Side-chain swaps in a minibinder against a Macrococcus CPCC protein

The binder covered a patch of strands, loops and helical turns on the cysteine-rich CPCC domain-containing protein from Macrococcus, a surface where aromatic rings lay among acidic side chains.

Target sequence: MYQCLVCGFSFLEEQPYDKDYVGSFEICGCCGFQYGYDDYDRPDINYKQLSKEEAVMLSHKIYREEWRQQGFPVFDPSLFDKRDLLNCCLSVVSMNEHLKKRGLL

Starting 90-residue minibinder: SLRKLFEDSEIYFELAKKIIDALINEGGLSDKTARLIVAGVAKLIRENDLDREQLREAIREVVAENVGYASEHNTDLVHDTIYDFKEELN

All structures and effects on binding described here were computed by a predictive model, and none was measured.

At the start, the binder's second helix lay across target V22, F25, Y37, Y40 and D41. Its third helix shared target F25 and reached from E13 and E14 past I27, Q34 and D38 to F75. Each variant was made from the working design, the best up to that point, and compared with it. Every swap was in the binder.

R35->N seemed to diminish predicted affinity sharply. The arginine, on the third helix, had formed a salt bridge with target D38 and hydrogen bonds with Q34 and the backbone of G32. The variant could not be placed reliably on the target. Asparagine is short and neutral, so it probably lacked both the reach and the charge for this site.

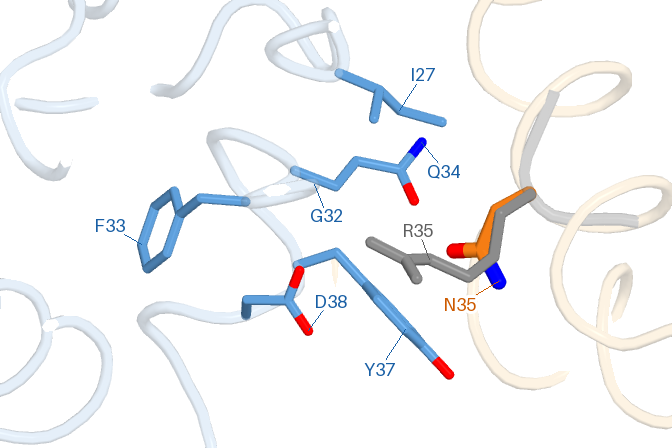
R35->N is laid onto the earlier pose near target G32, Q34 and D38, with the old side chain gray, the new one orange and target residues blue. Only one of the repeated predictions is pictured each time, with dashes for its possible hydrogen bonds; only those that persist from model to model count as bonds in the text.

With R35->K, affinity for the target was expected to increase. Lysine kept the salt bridge with target D38 and the hydrogen bond from its own backbone to Q34. It gave up arginine's other hydrogen bonds but came to rest against target Y37. A slim, flexible chain may have fitted beside that ring while still delivering a positive charge. This variant became the working design.

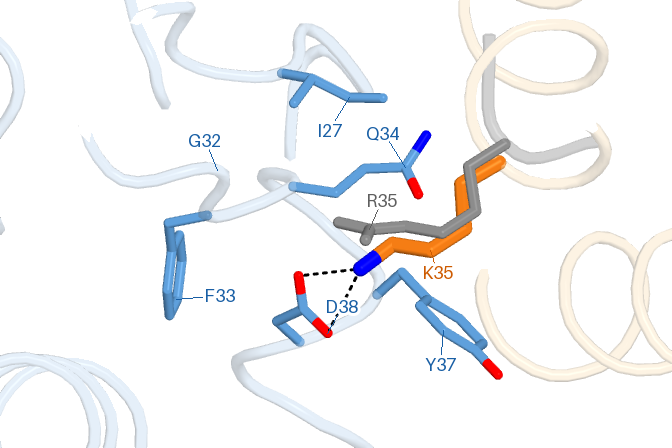
R35->K is shown with target G32, Q34, Y37 and D38.

S9->I was an affinity-reducing change in the modelled complex. On the second helix, serine had touched target V22 and Y40 and hydrogen-bonded to K52. Isoleucine touched all of these and Y21 too, but could not make that bond. Elsewhere, binder Y12 gained a hydrogen bond to the target G23 backbone, while binder A39 left target I27. The branched side chain may have nudged the binder out of its seat.

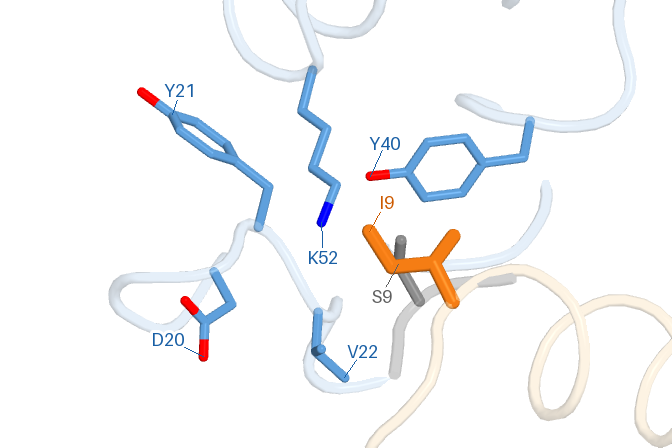
S9->I is shown among target Y21, V22, Y40 and K52.

K17->L + R46->N appeared to weaken predicted binding. Leucine, on the second helix, kept lysine's contact with target Y37 but lost its salt bridge with D41. On the third helix, arginine had paired with target E14 and hydrogen-bonded to the S24 backbone, whereas asparagine only grazed S24. Each swap took a positive partner away from a target acid, so either could have been responsible.

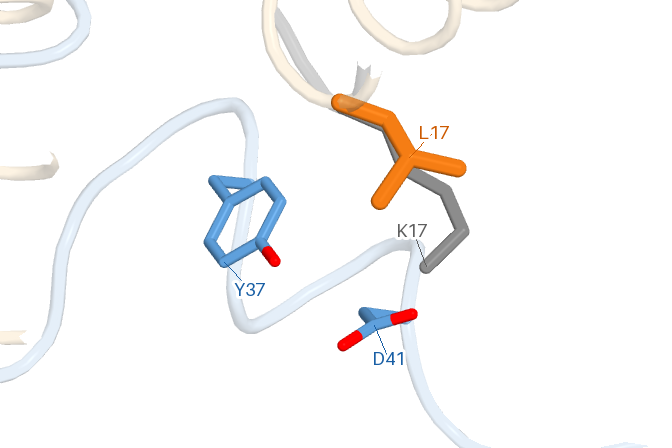
K17->L is shown beside target Y37 and D41.

With I20->T + A39->Y, affinity was predicted to decrease. Threonine still met target Y37, as isoleucine had. Alanine had sat against target I27, while the much larger tyrosine reached E14, F25 and E26, hydrogen-bonding to E14. Binder K35 shifted from target Y37 toward I27 and G32, and binder K43 lost its salt bridge with target E13. The rearrangement, or the more polar residue at position 20, may have outweighed the new contacts.

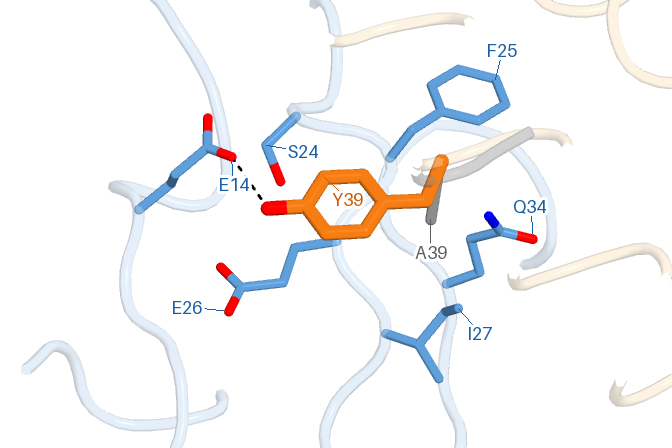
A39->Y is shown with target E14, F25, E26 and I27.

I20->L + K32->M + K35->W was computed to be a strongly affinity-reducing change. The old residues had engaged target Y37, F75, Q34 and D38, and no dependable binding arrangement emerged for the new ones. Putting a bulky, neutral tryptophan opposite target D38 was a likely cause, given the result with asparagine, although the other swaps may have contributed.

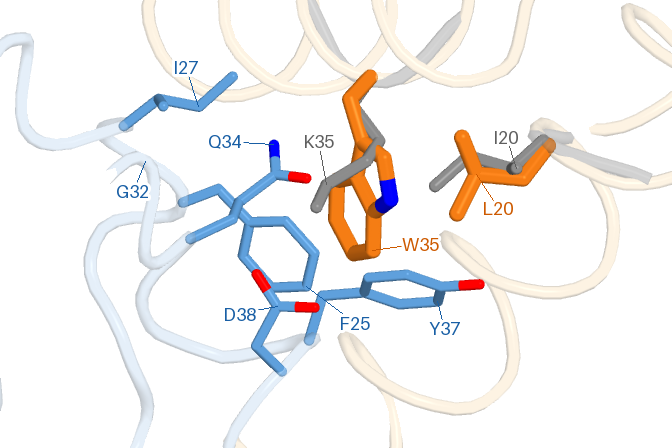
K35->W and I20->L are laid onto the earlier pose near target Q34, Y37 and D38.

E7->L + F13->T + R46->Y seemed to diminish modelled affinity greatly. Binder position 7 only skimmed target V22 before and after. Phenylalanine had lain against target Y37, Y40 and D41, and threonine lost Y37 while hydrogen-bonding to the G36 backbone. Tyrosine at position 46 gave up the links to target E14 and S24, and binder S9 lost its hydrogen bond to target K52. Removing a ring from one helix and a charge from another probably loosened both.

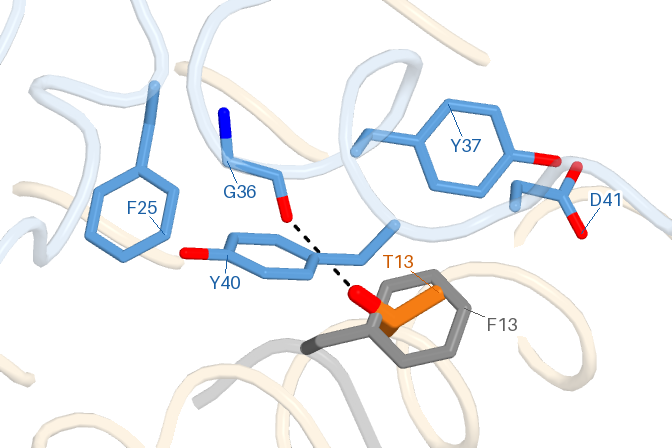
F13->T is shown with target G36, Y37, Y40 and D41.

With K32->M + K35->V + A39->V, affinity was expected to fall steeply. The binder settled in a different pose. These third-helix positions left target F75, Q34, D38 and I27 and gathered around target Y40, where the second helix had been. The loss of both lysines may have removed polar contacts that set the binder's orientation.

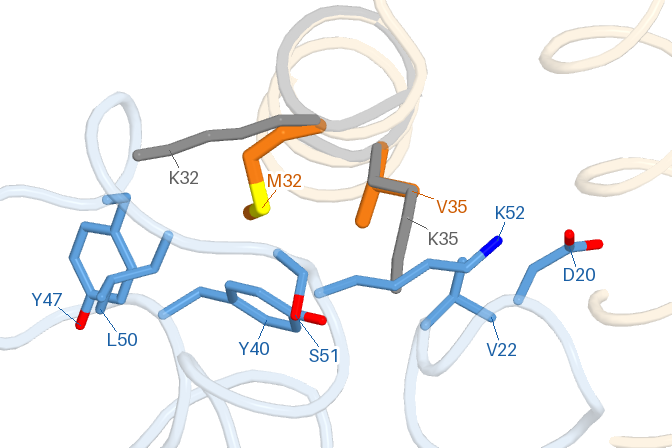
K35->V and K32->M are shown near target Y40, Y47 and K52, with the old binder laid onto the new pose.

K17->M was an affinity-reducing change in the prediction. Lysine had leaned on target Y37 and paired with D41, while methionine made only a glancing contact with Y37. The two side chains are similar in length, so this single swap suggested that the charge mattered.

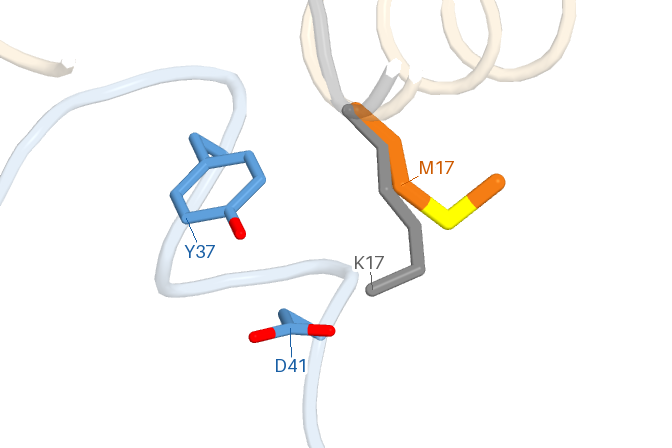
K17->M is shown beside target Y37 and D41.

S9->D + F13->Y + R46->Y appeared to cut predicted affinity severely. The old residues had contacted target K52, Y40 and E14, among others, but the variant's placement was too uncertain to read new contacts from. Adding an acid and removing an arginine made the binder more negative, which plausibly suited this acidic surface poorly. No one swap could be blamed.

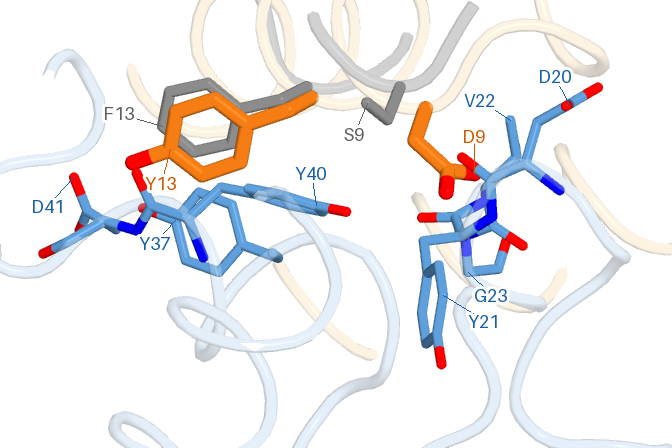
F13->Y and S9->D are laid onto the earlier pose near target V22, Y37, Y40 and D41.

With S9->P + F13->Y, affinity was predicted to rise. Proline lost serine's hydrogen bond but nestled among target Y21, V22, Y40 and K52, near the start of the second helix, where proline is usually easiest to accommodate. Tyrosine kept phenylalanine's contacts and added a hydrogen bond to target D41. Either swap could have supplied the gain, and both joined K35 in the working design.

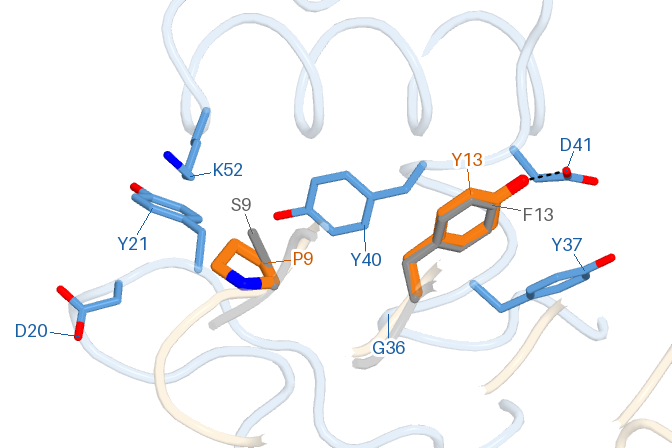
F13->Y and S9->P are shown with target Y21, Y37, Y40, D41 and K52.

P9->A + Y13->F + K35->R was modelled as an affinity-reducing change. Alanine kept target V22 and Y40 but lost Y21 and K52, and phenylalanine lost the hydrogen bond to target D41. Arginine regained its hydrogen bonds to target G32 and Q34, yet the combination still fell behind. The variant altered every earlier accepted swap at once, so their shares could not be separated.

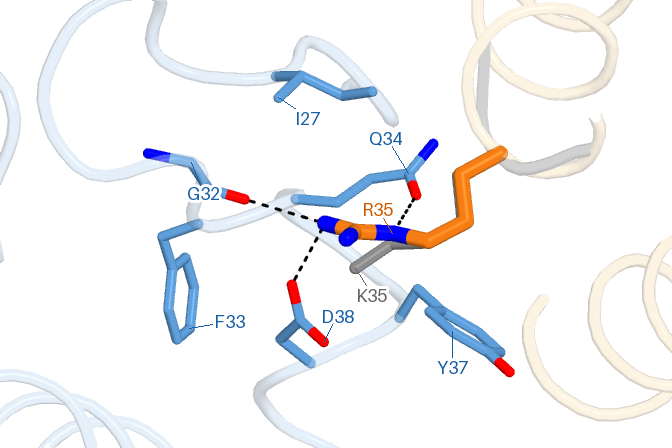
K35->R is shown with target G32, Q34, Y37 and D38.

A42->V seemed to leave predicted affinity about intact. Both residues rested on target F25 from the third helix. Binder Y12 gained contacts with target G23, G36 and Y40, while binder P9 drew away from target Y21 and K52, and binder K17 from target Y37. These shifts may have cancelled out, and the working design kept alanine.

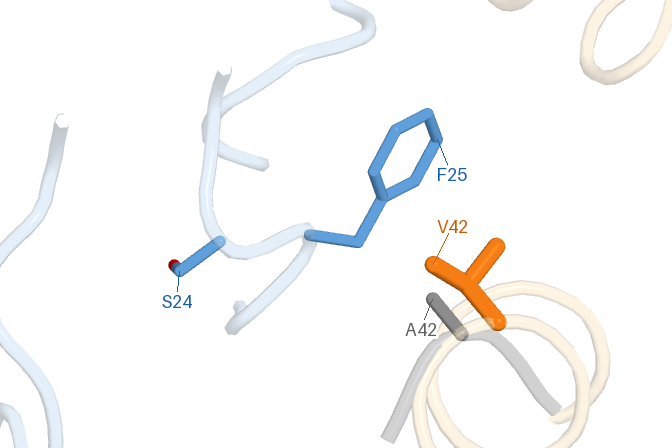
A42->V is shown beside target S24 and F25.

With A16->G + K35->R, affinity was expected to stay roughly put. Glycine retained little of alanine's contact with target F25. Arginine kept the salt bridge with target D38 and traded contact with Y37 for hydrogen bonds to G32 and Q34. Either long, basic residue therefore looked workable at position 35. Neither swap was carried forward.

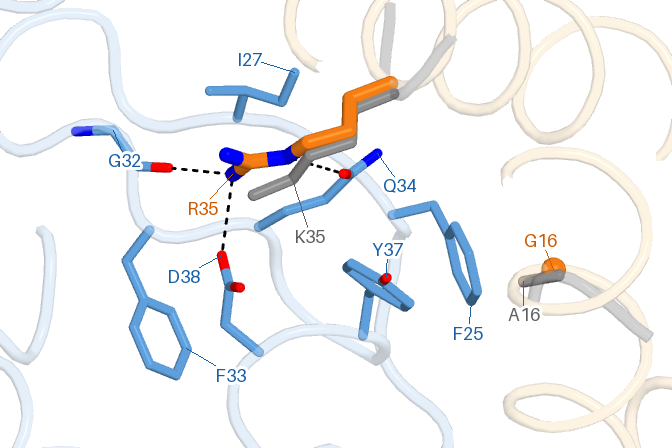
K35->R and A16->G are shown with target F25, G32, Q34 and D38.

E7->Y + P9->A + Y12->A was an affinity-enhancing change in the modelled complex. Position 7, on the first helix, stayed at the fringe of target D20 and V22. Alanine at position 9 kept target V22, Y40 and K52, and alanine at position 12 still met target F25. Binder F6 now reached that ring too, while binder V38 left it. Trimming the tyrosine may have let the first helix close in, though no swap was isolated. All three entered the working design.

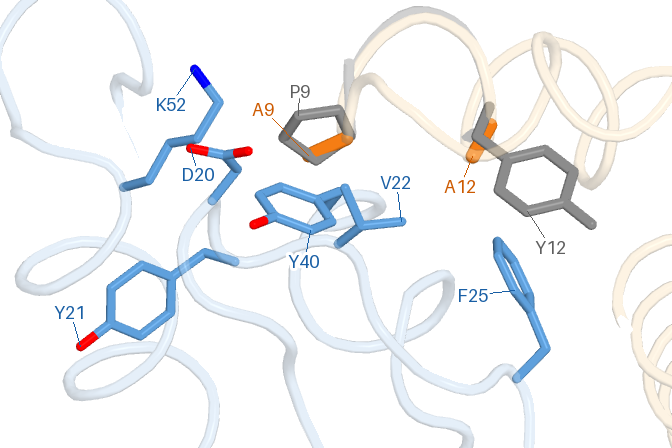
P9->A and Y12->A are shown with target V22, F25, Y40 and K52.

A12->F + K17->I seemed to diminish computed affinity. Phenylalanine touched target F25 as alanine had, but binder A16 lost that ring. Isoleucine gave up the salt bridge with target D41 and scarcely reached Y37. New contacts from binder Y13 to the target Y40 backbone and from binder R46 to target S24 did not make up the difference. The result matched the earlier losses of K17, although renewed bulk at position 12 may also have hurt.

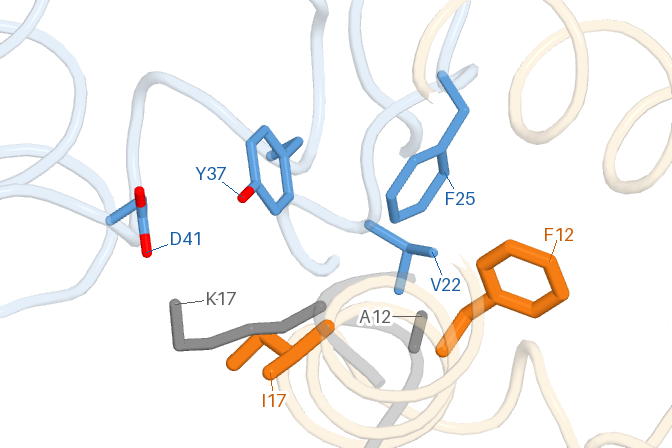
A12->F and K17->I are shown with target F25, Y37 and D41.

With K32->R + A42->L + R46->K, affinity was predicted to remain much the same. Arginine preserved the contact with target F75 and the hydrogen bond to its backbone, and leucine lay on target F25. Lysine kept the salt bridge with target E14 and the hydrogen bond to the S24 backbone. Conserving the chemistry at each site probably explained the even result, and the working design was left as it was.

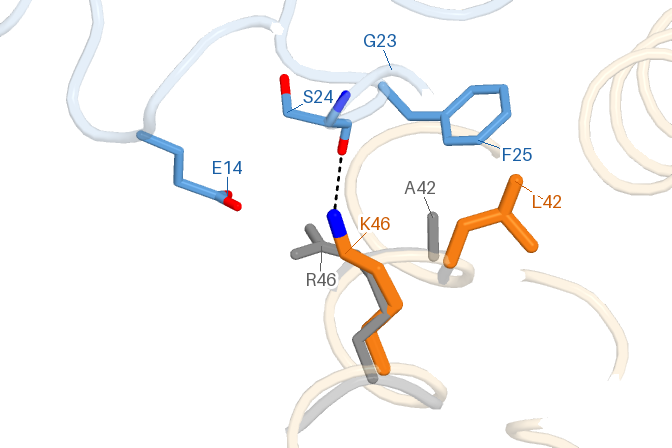
R46->K and A42->L are shown with target E14, S24 and F25.

The best design overall came from the E7->Y + P9->A + Y12->A variant. It differed from the start by E7->Y + S9->A + Y12->A + F13->Y + R35->K, had a confidently modelled interface, and was predicted to bind far better than the starting design.

Final sequence: SLRKLFYDAEIAYELAKKIIDALINEGGLSDKTAKLIVAGVAKLIRENDLDREQLREAIREVVAENVGYASEHNTDLVHDTIYDFKEELN

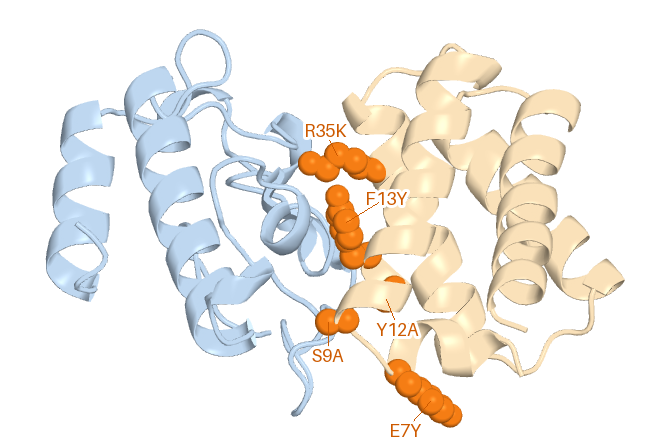
The whole final complex is shown with the target pale blue, the binder pale orange and the side chains that differ from the start as orange spheres.

The predictions favored a binder that met this target's acids with long, positive side chains. The clearest cases, each supported by a single swap, were binder K35 opposite target D38 and binder K17 opposite target D41. Arginine was workable at position 35, but lysine did better in the direct comparison. Either basic residue appeared acceptable at binder position 46, facing target E14, and at position 32, beside target F75.

Between those charges, the predictions favored an aromatic ring at binder position 13 against target Y37 and Y40, with tyrosine also able to hydrogen-bond to D41. They favored a compact alanine or proline at binder position 9, and alanines at 12 and 16 alongside binder F6 around target F25, although these preferences came mostly from combined swaps. Binder I20 and L36 supplied hydrophobic cover for target Y37, I27 and F75, and binder position 42 tolerated alanine, valine or leucine. The predictions argued against neutral replacements at binder positions 17, 35 and 46, against isoleucine at 9 and, less certainly, against an acid at 9, threonine at 13 or a large ring at 39.